# Nanobody mutations against a ribonuclease P protein

The target is the protein component of Varibaculum ribonuclease P, the enzyme that trims the 5′ leader from precursor tRNA. The site spans helices, strands and loops, mixing nonpolar side chains with basic ones.

Target sequence: MLPQANRLKKSADFSQVFRRGNSAGNQLMVVHHLPDQLGTAEPLVGFVVPKRNLPRAVDRNRIKRQLRALSAGRIQKFGSGSITVVRALGKAKNASYPQLGAALDQALARAQAKGKK

Starting nanobody: EVQLVESGGGLVQPGRSLTLSCAASGFTFKYSYMGWYRQAPGKQRELVAAIELDGINYADSVKGRFTISRDNAKNSIYLQMNSLRPEDTALYYCARDSSEYFDGGDTVWGQGTQVTVSS

Folding the sequences together gives this model.
């Protein structure tokens, strides 16, 4: 489970990440990443699982739970002071846990690479 | 600022074709949910076709006749409308929809382009 200290909760923070963040995606998800917003504080990670992509609540709840768990195991990769939103796409419902993990790793790394240029 | 500019509407006879274009600016186009909507006189605005990174969705009434496409290099979406019928007459809007991404997300609309199908 992702600890409370790492959970992005405020609507304004989601809006800031979508507006100013660096984005990268694949067939399973899009990562929006905004570095250096919180100084040395713990990174914050939020999750979006839209109904239009995933109309069944059981799928949305499972995918959110899986992405929270994957993010908890990877929290150091997000970087101190960062704010990140992970947005699930429809094909995520058919992905295995390892596939979701690989997709998260890929998309996060690519979004972070855009921020360094 | 987000801007959407539609073009390509007009008056055509039934059975003919039109292509609508929407040029977008001011946001990360590739990863956005984009769509074509239409509003006929006296009716509510309805989804015609939508495109996101992982897929395309069409209204049942246009499947097989209309094709949405995206050109990320030109920040544009298109709607190819074949076999047009009088029932397709409407004001067609391009939209970027982020309303499901967070509480307070928005939908940005273009001004629309009129399509009229009439003998």
């Amino acid at each position: 489970m992702l600890p409370q200290a790492n959970r992005l909760k405020k609507s304004a923070d989601f809006s800031q990440v979508f507006r100013r963040g660096n984005s990268a995606g694949n067939q399973l998800m899009v990562v929006h990443h905004l570095p250096d917003q919180l100084g040395t504080a713990e990174p914050l990670v939020g999750f979006v699982v839209p109904k239009r992509n995933l109309p069944r609540a059981v799928d949305r709840n499972r995918i959110k739970r899986q992405l929270r768990a994957l993010s908890a195991g990877r929290i150091q990769k997000f970087g101190s002071g960062s704010i990140t939103v992970v947005r699930a796409l429809g094909k995520a419902k058919n992905a295995s846990y390892p596939q979701l993990g690989a997709a998260l790793d890929q998309a996060l790394a690519r979004a972070q690479a855009k921020g360094k240029k | 600022e987000v801007q959407l500019v539609e073009s390509g509407g007009g008056l055509v006879q039934p059975g003919r074709s039109l292509t609508l274009s929407c040029a977008a600016s001011g946001f990360t186009f590739k990863y956005s949910y984009m769509g074509w909507y239409r509003q006929a006189p006296g009716k509510q605005r309805e989804l015609v076709a939508a495109i996101e990174l992982d897929g395309i969705n069409y209204a049942d009434s246009v499947k097989g006749r209309f094709t949405i496409s995206r050109d990320n290099a030109k920040n544009s979406i298109y709607l190819q409308m074949n076999s047009l019928r009088p029932e397709d007459t409407a004001l067609y809007y391009c939209a970027r929809d982020s309303s499901e991404y967070f509480d307070g997300g928005d939908t940005v609309w273009g001004q629309g382009t009129q399509v009229t199908v009439s003998s």

All structures and effects described here are computed, not measured. Numbering runs sequentially along each chain, without an antibody scheme. Each round mutates the best design so far, the parent, and is judged against it.

## Round 1: E100G

Binder E100, in CDR3, lies against target P50 and R52 and hydrogen-bonds to the backbone of K51 and R52. After E100G, the predicted affinity is lower. The variant has no reliable placement, but glycine plausibly leaves the loop too flexible.

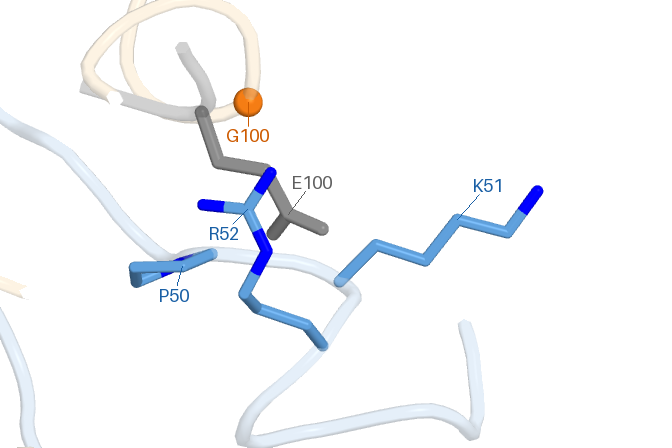
E100G beside target P50, K51 and R52, with the old side chain gray, the new residue orange and the target's residues blue. Throughout, dashed lines are the polar contacts of just the one model drawn; the discussion ignores those that don't recur across predictions.

## Round 2: Y31F

Binder Y31, in CDR1, rests on target strand residues S23, A24, G25 and V30, while its backbone hydrogen-bonds to R87. The computed effect of Y31F on binding is unfavorable. The new pose is uncertain, but since only the hydroxyl is removed, that group probably helps seat the ring.

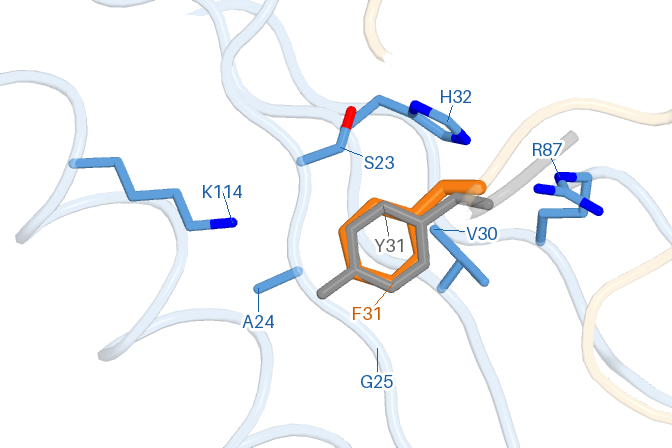
Y31F with target S23, A24, G25, V30 and R87.

## Round 3: E100Y

An aromatic ring replaces the binder glutamate that meets the target's P50–R52 loop. The E100Y variant shows poorer predicted binding. No dependable pose emerges; tyrosine may be too bulky to sit so near the target backbone.

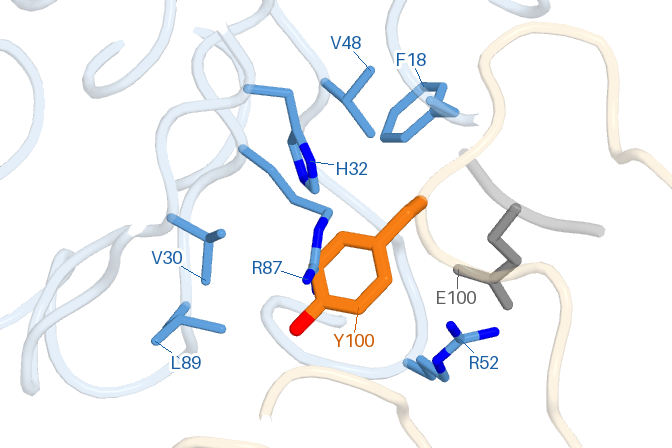
E100Y laid onto the parent's pose, near target F18, V48, R52 and R87.

## Round 4: D54I and D103Y

Binder D54, in CDR2, touches target L89 and hydrogen-bonds to the G90 backbone, while binder D103, in CDR3, bonds through its own backbone to target S11. Together, D54I and D103Y make for a worse predicted binder. Its placement is unresolved. Losing acidic groups near a basic target could hurt, but neither mutation can be blamed alone.

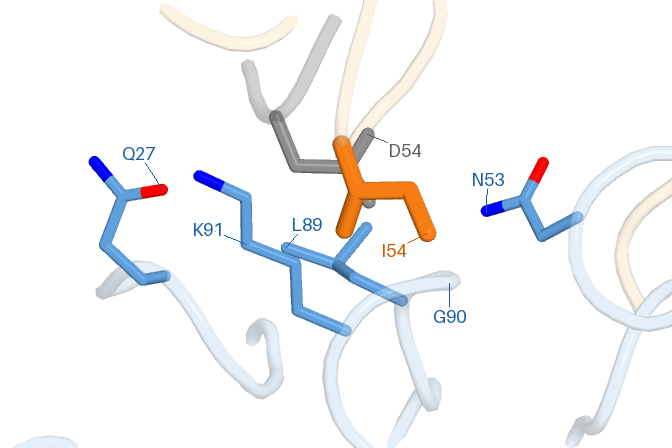
D54I laid onto the parent's pose, near target N53, L89, G90 and K91.

## Round 5: E100D

This mutation shortens the binder's acidic side chain beside target P50, K51 and R52. After E100D, the modelled affinity is about the same, and the parent stays. Aspartate keeps the same contacts, and binder Y101 additionally reaches target V48 and P50. Glutamate's full length appears unnecessary.

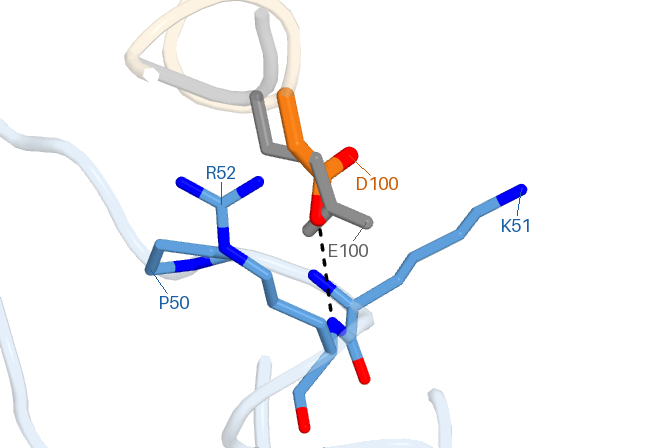
E100D with target P50, K51 and R52.

## Round 6: Y31N

Y31N puts a small amide in place of the binder ring covering target S23, A24, G25 and V30. Its predicted effect on binding is unfavorable. The new contacts cannot be trusted, but taken with Y31F, the result suggests that this patch favors ring and hydroxyl together.

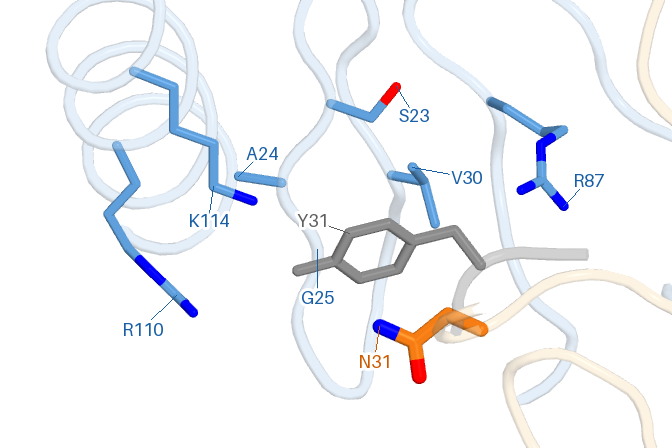
Y31N laid onto the parent's pose, near target S23, A24, G25 and V30.

## Round 7: D54M

Binder D54, the partner of target L89 and G90, now changes alone. The D54M variant shows poorer computed binding and no well-defined pose. Methionine could touch leucine but cannot reproduce aspartate's hydrogen bond to the backbone, a likely shortcoming of isoleucine too.

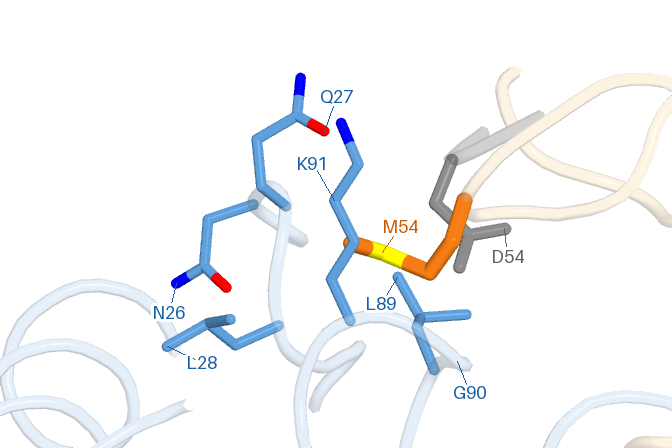
D54M laid onto the parent's pose, near target Q27, L89, G90 and K91.

## Round 8: S32R and S98D

Neither binder S32, in CDR1, nor S98, in CDR3, touches the target consistently. S32R with S98D makes for a better predicted binder, and both are carried forward. R32 just grazes target F18 and R87, and D98 finds no regular partner. These sparse contacts do not explain the gain or show which mutation supplies it.

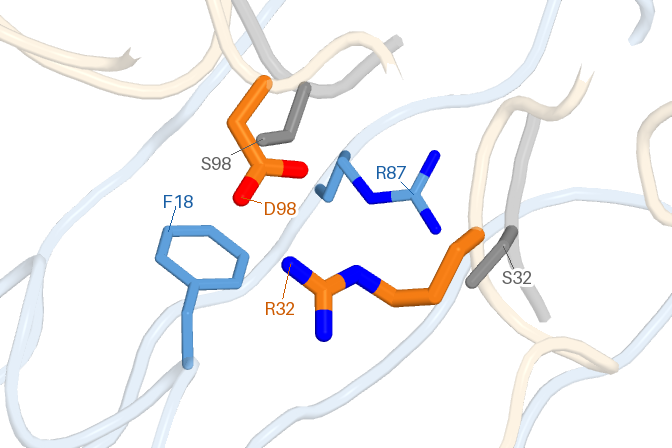
S32R and S98D with target F18 and R87.

## Round 9: E100A

In the new parent, binder E100 lies along target P50, K51 and R52, still bonding to their loop's backbone. After E100A, the predicted affinity is higher, and this variant becomes the parent.

A100 makes only a hydrogen bond from its backbone to target R52. Elsewhere, binder Y31 gains a bond to the target's G25 backbone, and binder R32 settles against target F18 and bonds to its backbone. Binder L53 loses contact with target G25, N26 and L89. Alanine may let the nanobody reseat while restraining CDR3 more than glycine does.

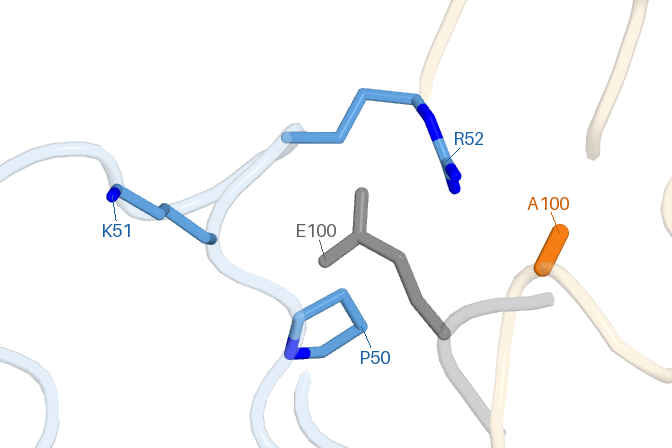
E100A with target P50, K51 and R52.

## Round 10: D103E

Binder D103 meets target S11 through a backbone hydrogen bond, and D103E lengthens its side chain by a methylene. The computed effect on binding is favorable, so the mutation is kept. E103 makes the same bond, leaving the improvement unexplained by contacts.

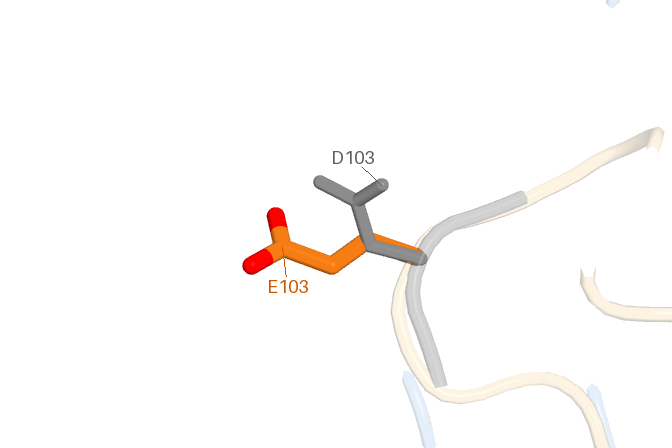
D103E, with no target residue close enough to be drawn.

## Round 11: E52V

Binder E52, in CDR2, began paired with target R87 and now forms a salt bridge with target R52. The E52V variant shows far poorer predicted binding. It cannot be placed with confidence; presumably valine leaves these arginines short of a countercharge.

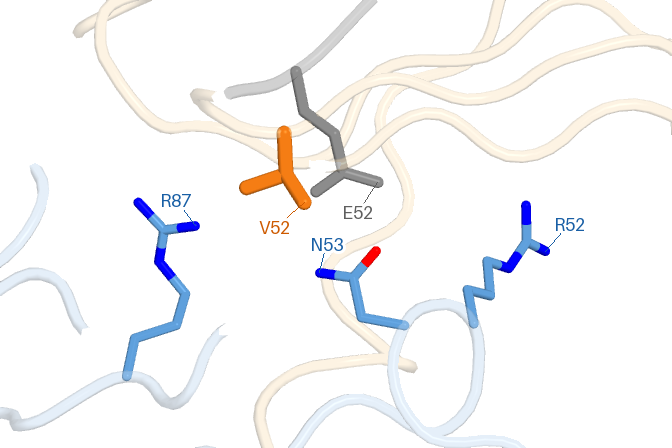
E52V with target R52, N53 and R87.

## Round 12: A100G

Binder A100 bonds through its backbone to target R52. Removing its methyl with A100G makes for a much worse predicted binder. Glycine loses that bond and only brushes target P50 and R52. Binder E52 switches from target R52 to R87, binder L53 regains target G25 and N26, and binder D98 loses a contact it has acquired with target F18. As in round 1, a looser loop is a plausible cause.

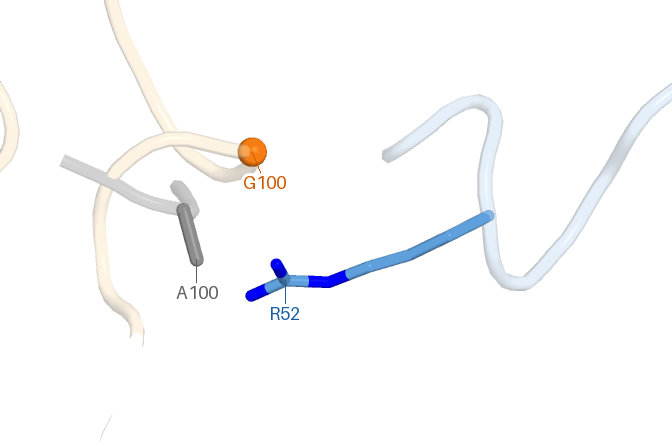
A100G with target R52.

## Round 13: E52Q

Glutamine keeps the shape of binder E52 but removes the charge that pairs with target R52. After E52Q, the modelled affinity is far lower. Q52 hydrogen-bonds to target N53 and binder Y101 picks up target P50, but the salt bridge is gone. Together with E52V, this points to charge as the important property.

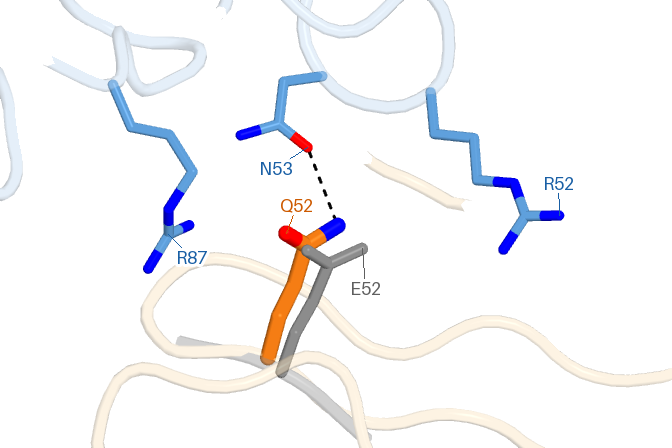
E52Q with target R52, N53 and R87.

## Round 14: R32K and Y33N

In CDR1, binder R32 holds target F18 by contact and a hydrogen bond to its backbone, while binder Y33 leans on target R52. The predicted effect of R32K with Y33N is strongly unfavorable. No convincing pose remains. Losing either the guanidinium or the ring could be responsible.

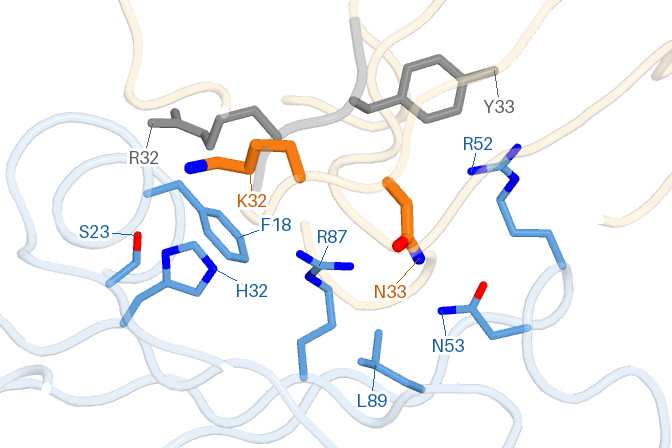
R32K and Y33N with target F18, R52 and R87.

## Round 15: Y33N and G104R

Binder Y33 lies against target R52, and binder G104, in CDR3, skims target S11 and S15. The variant with Y33N and G104R shows far poorer computed binding, and its placement is uncertain. Sharing Y33N with round 14 casts suspicion on the lost ring, but that mutation is never tested alone, and an added arginine could also be repelled by this basic target.

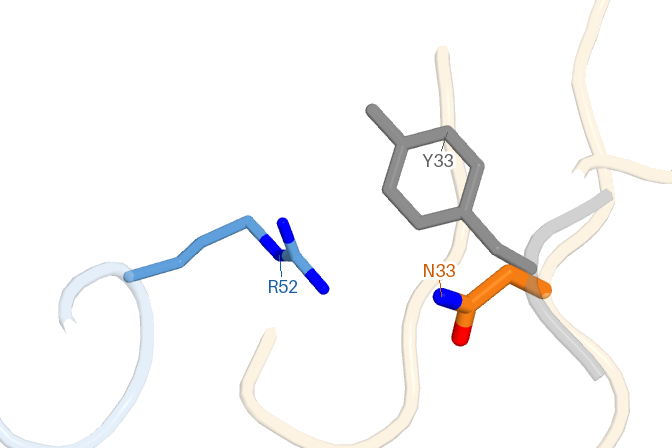
Y33N laid onto the parent's pose, beside target R52.

## Round 16: Y101E

Binder Y101, in CDR3, nestles against target F18, V48 and R87 and hydrogen-bonds to R87. Y101E makes for a much worse predicted binder. E101 still touches F18 and forms salt bridges with target R52 and R87, and binder E52 also gains one with R87, but the V48 contact disappears. Extra charge pairing apparently cannot replace a ring in this partly nonpolar spot.

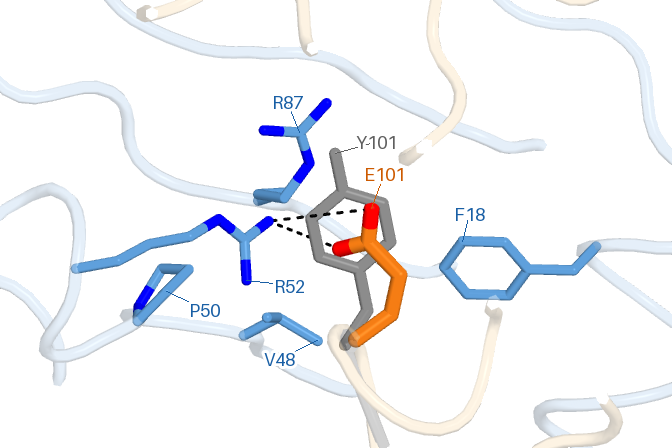
Y101E with target F18, V48, P50, R52 and R87.

## The final design: S32R, S98D, E100A and D103E

The best design is the parent established in round 10. It is predicted to bind far better than the start, with a confidently modelled interface.

Final sequence: EVQLVESGGGLVQPGRSLTLSCAASGFTFKYRYMGWYRQAPGKQRELVAAIELDGINYADSVKGRFTISRDNAKNSIYLQMNSLRPEDTALYYCARDDSAYFEGGDTVWGQGTQVTVSS

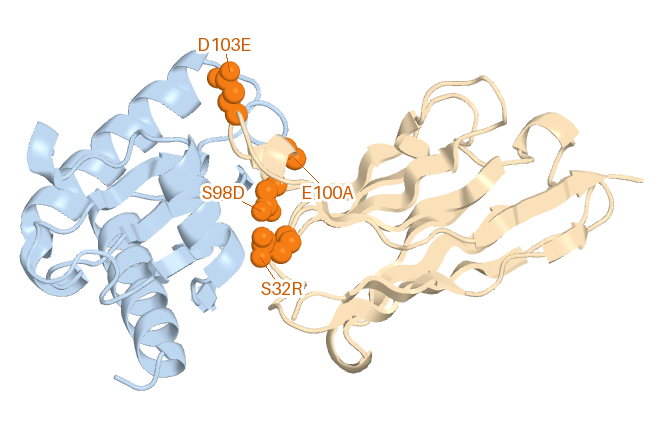
The final complex, with the target pale blue, the binder pale orange and the side chains that differ from the start as orange spheres.

## What this target wants from a binder

The predictions favor an interface built on aromatic binder residues: Y31, with its hydroxyl, over target S23–G25 and V30, and Y101 against target F18, V48 and R87. Binder Y33 meets target R52, and binder F102 covers target F14, S15 and F18, although Y33 changes only in pairs and F102 is never varied.

Around these rings, they favor acids at particular binder positions: E52 for a salt bridge to a target arginine, D54 for the target's G90 backbone, and glutamate over aspartate at 103. Binder R32 and D98, which both end up against target F18, are supported as a pair. At binder position 100, alanine fares best, and either acid is tolerated.

The predictions argue against glycine or tyrosine at binder position 100, neutral residues at 52, nonpolar ones at 54, and trading the tyrosines at 31 and 101 for smaller polar side chains, even where new salt bridges form.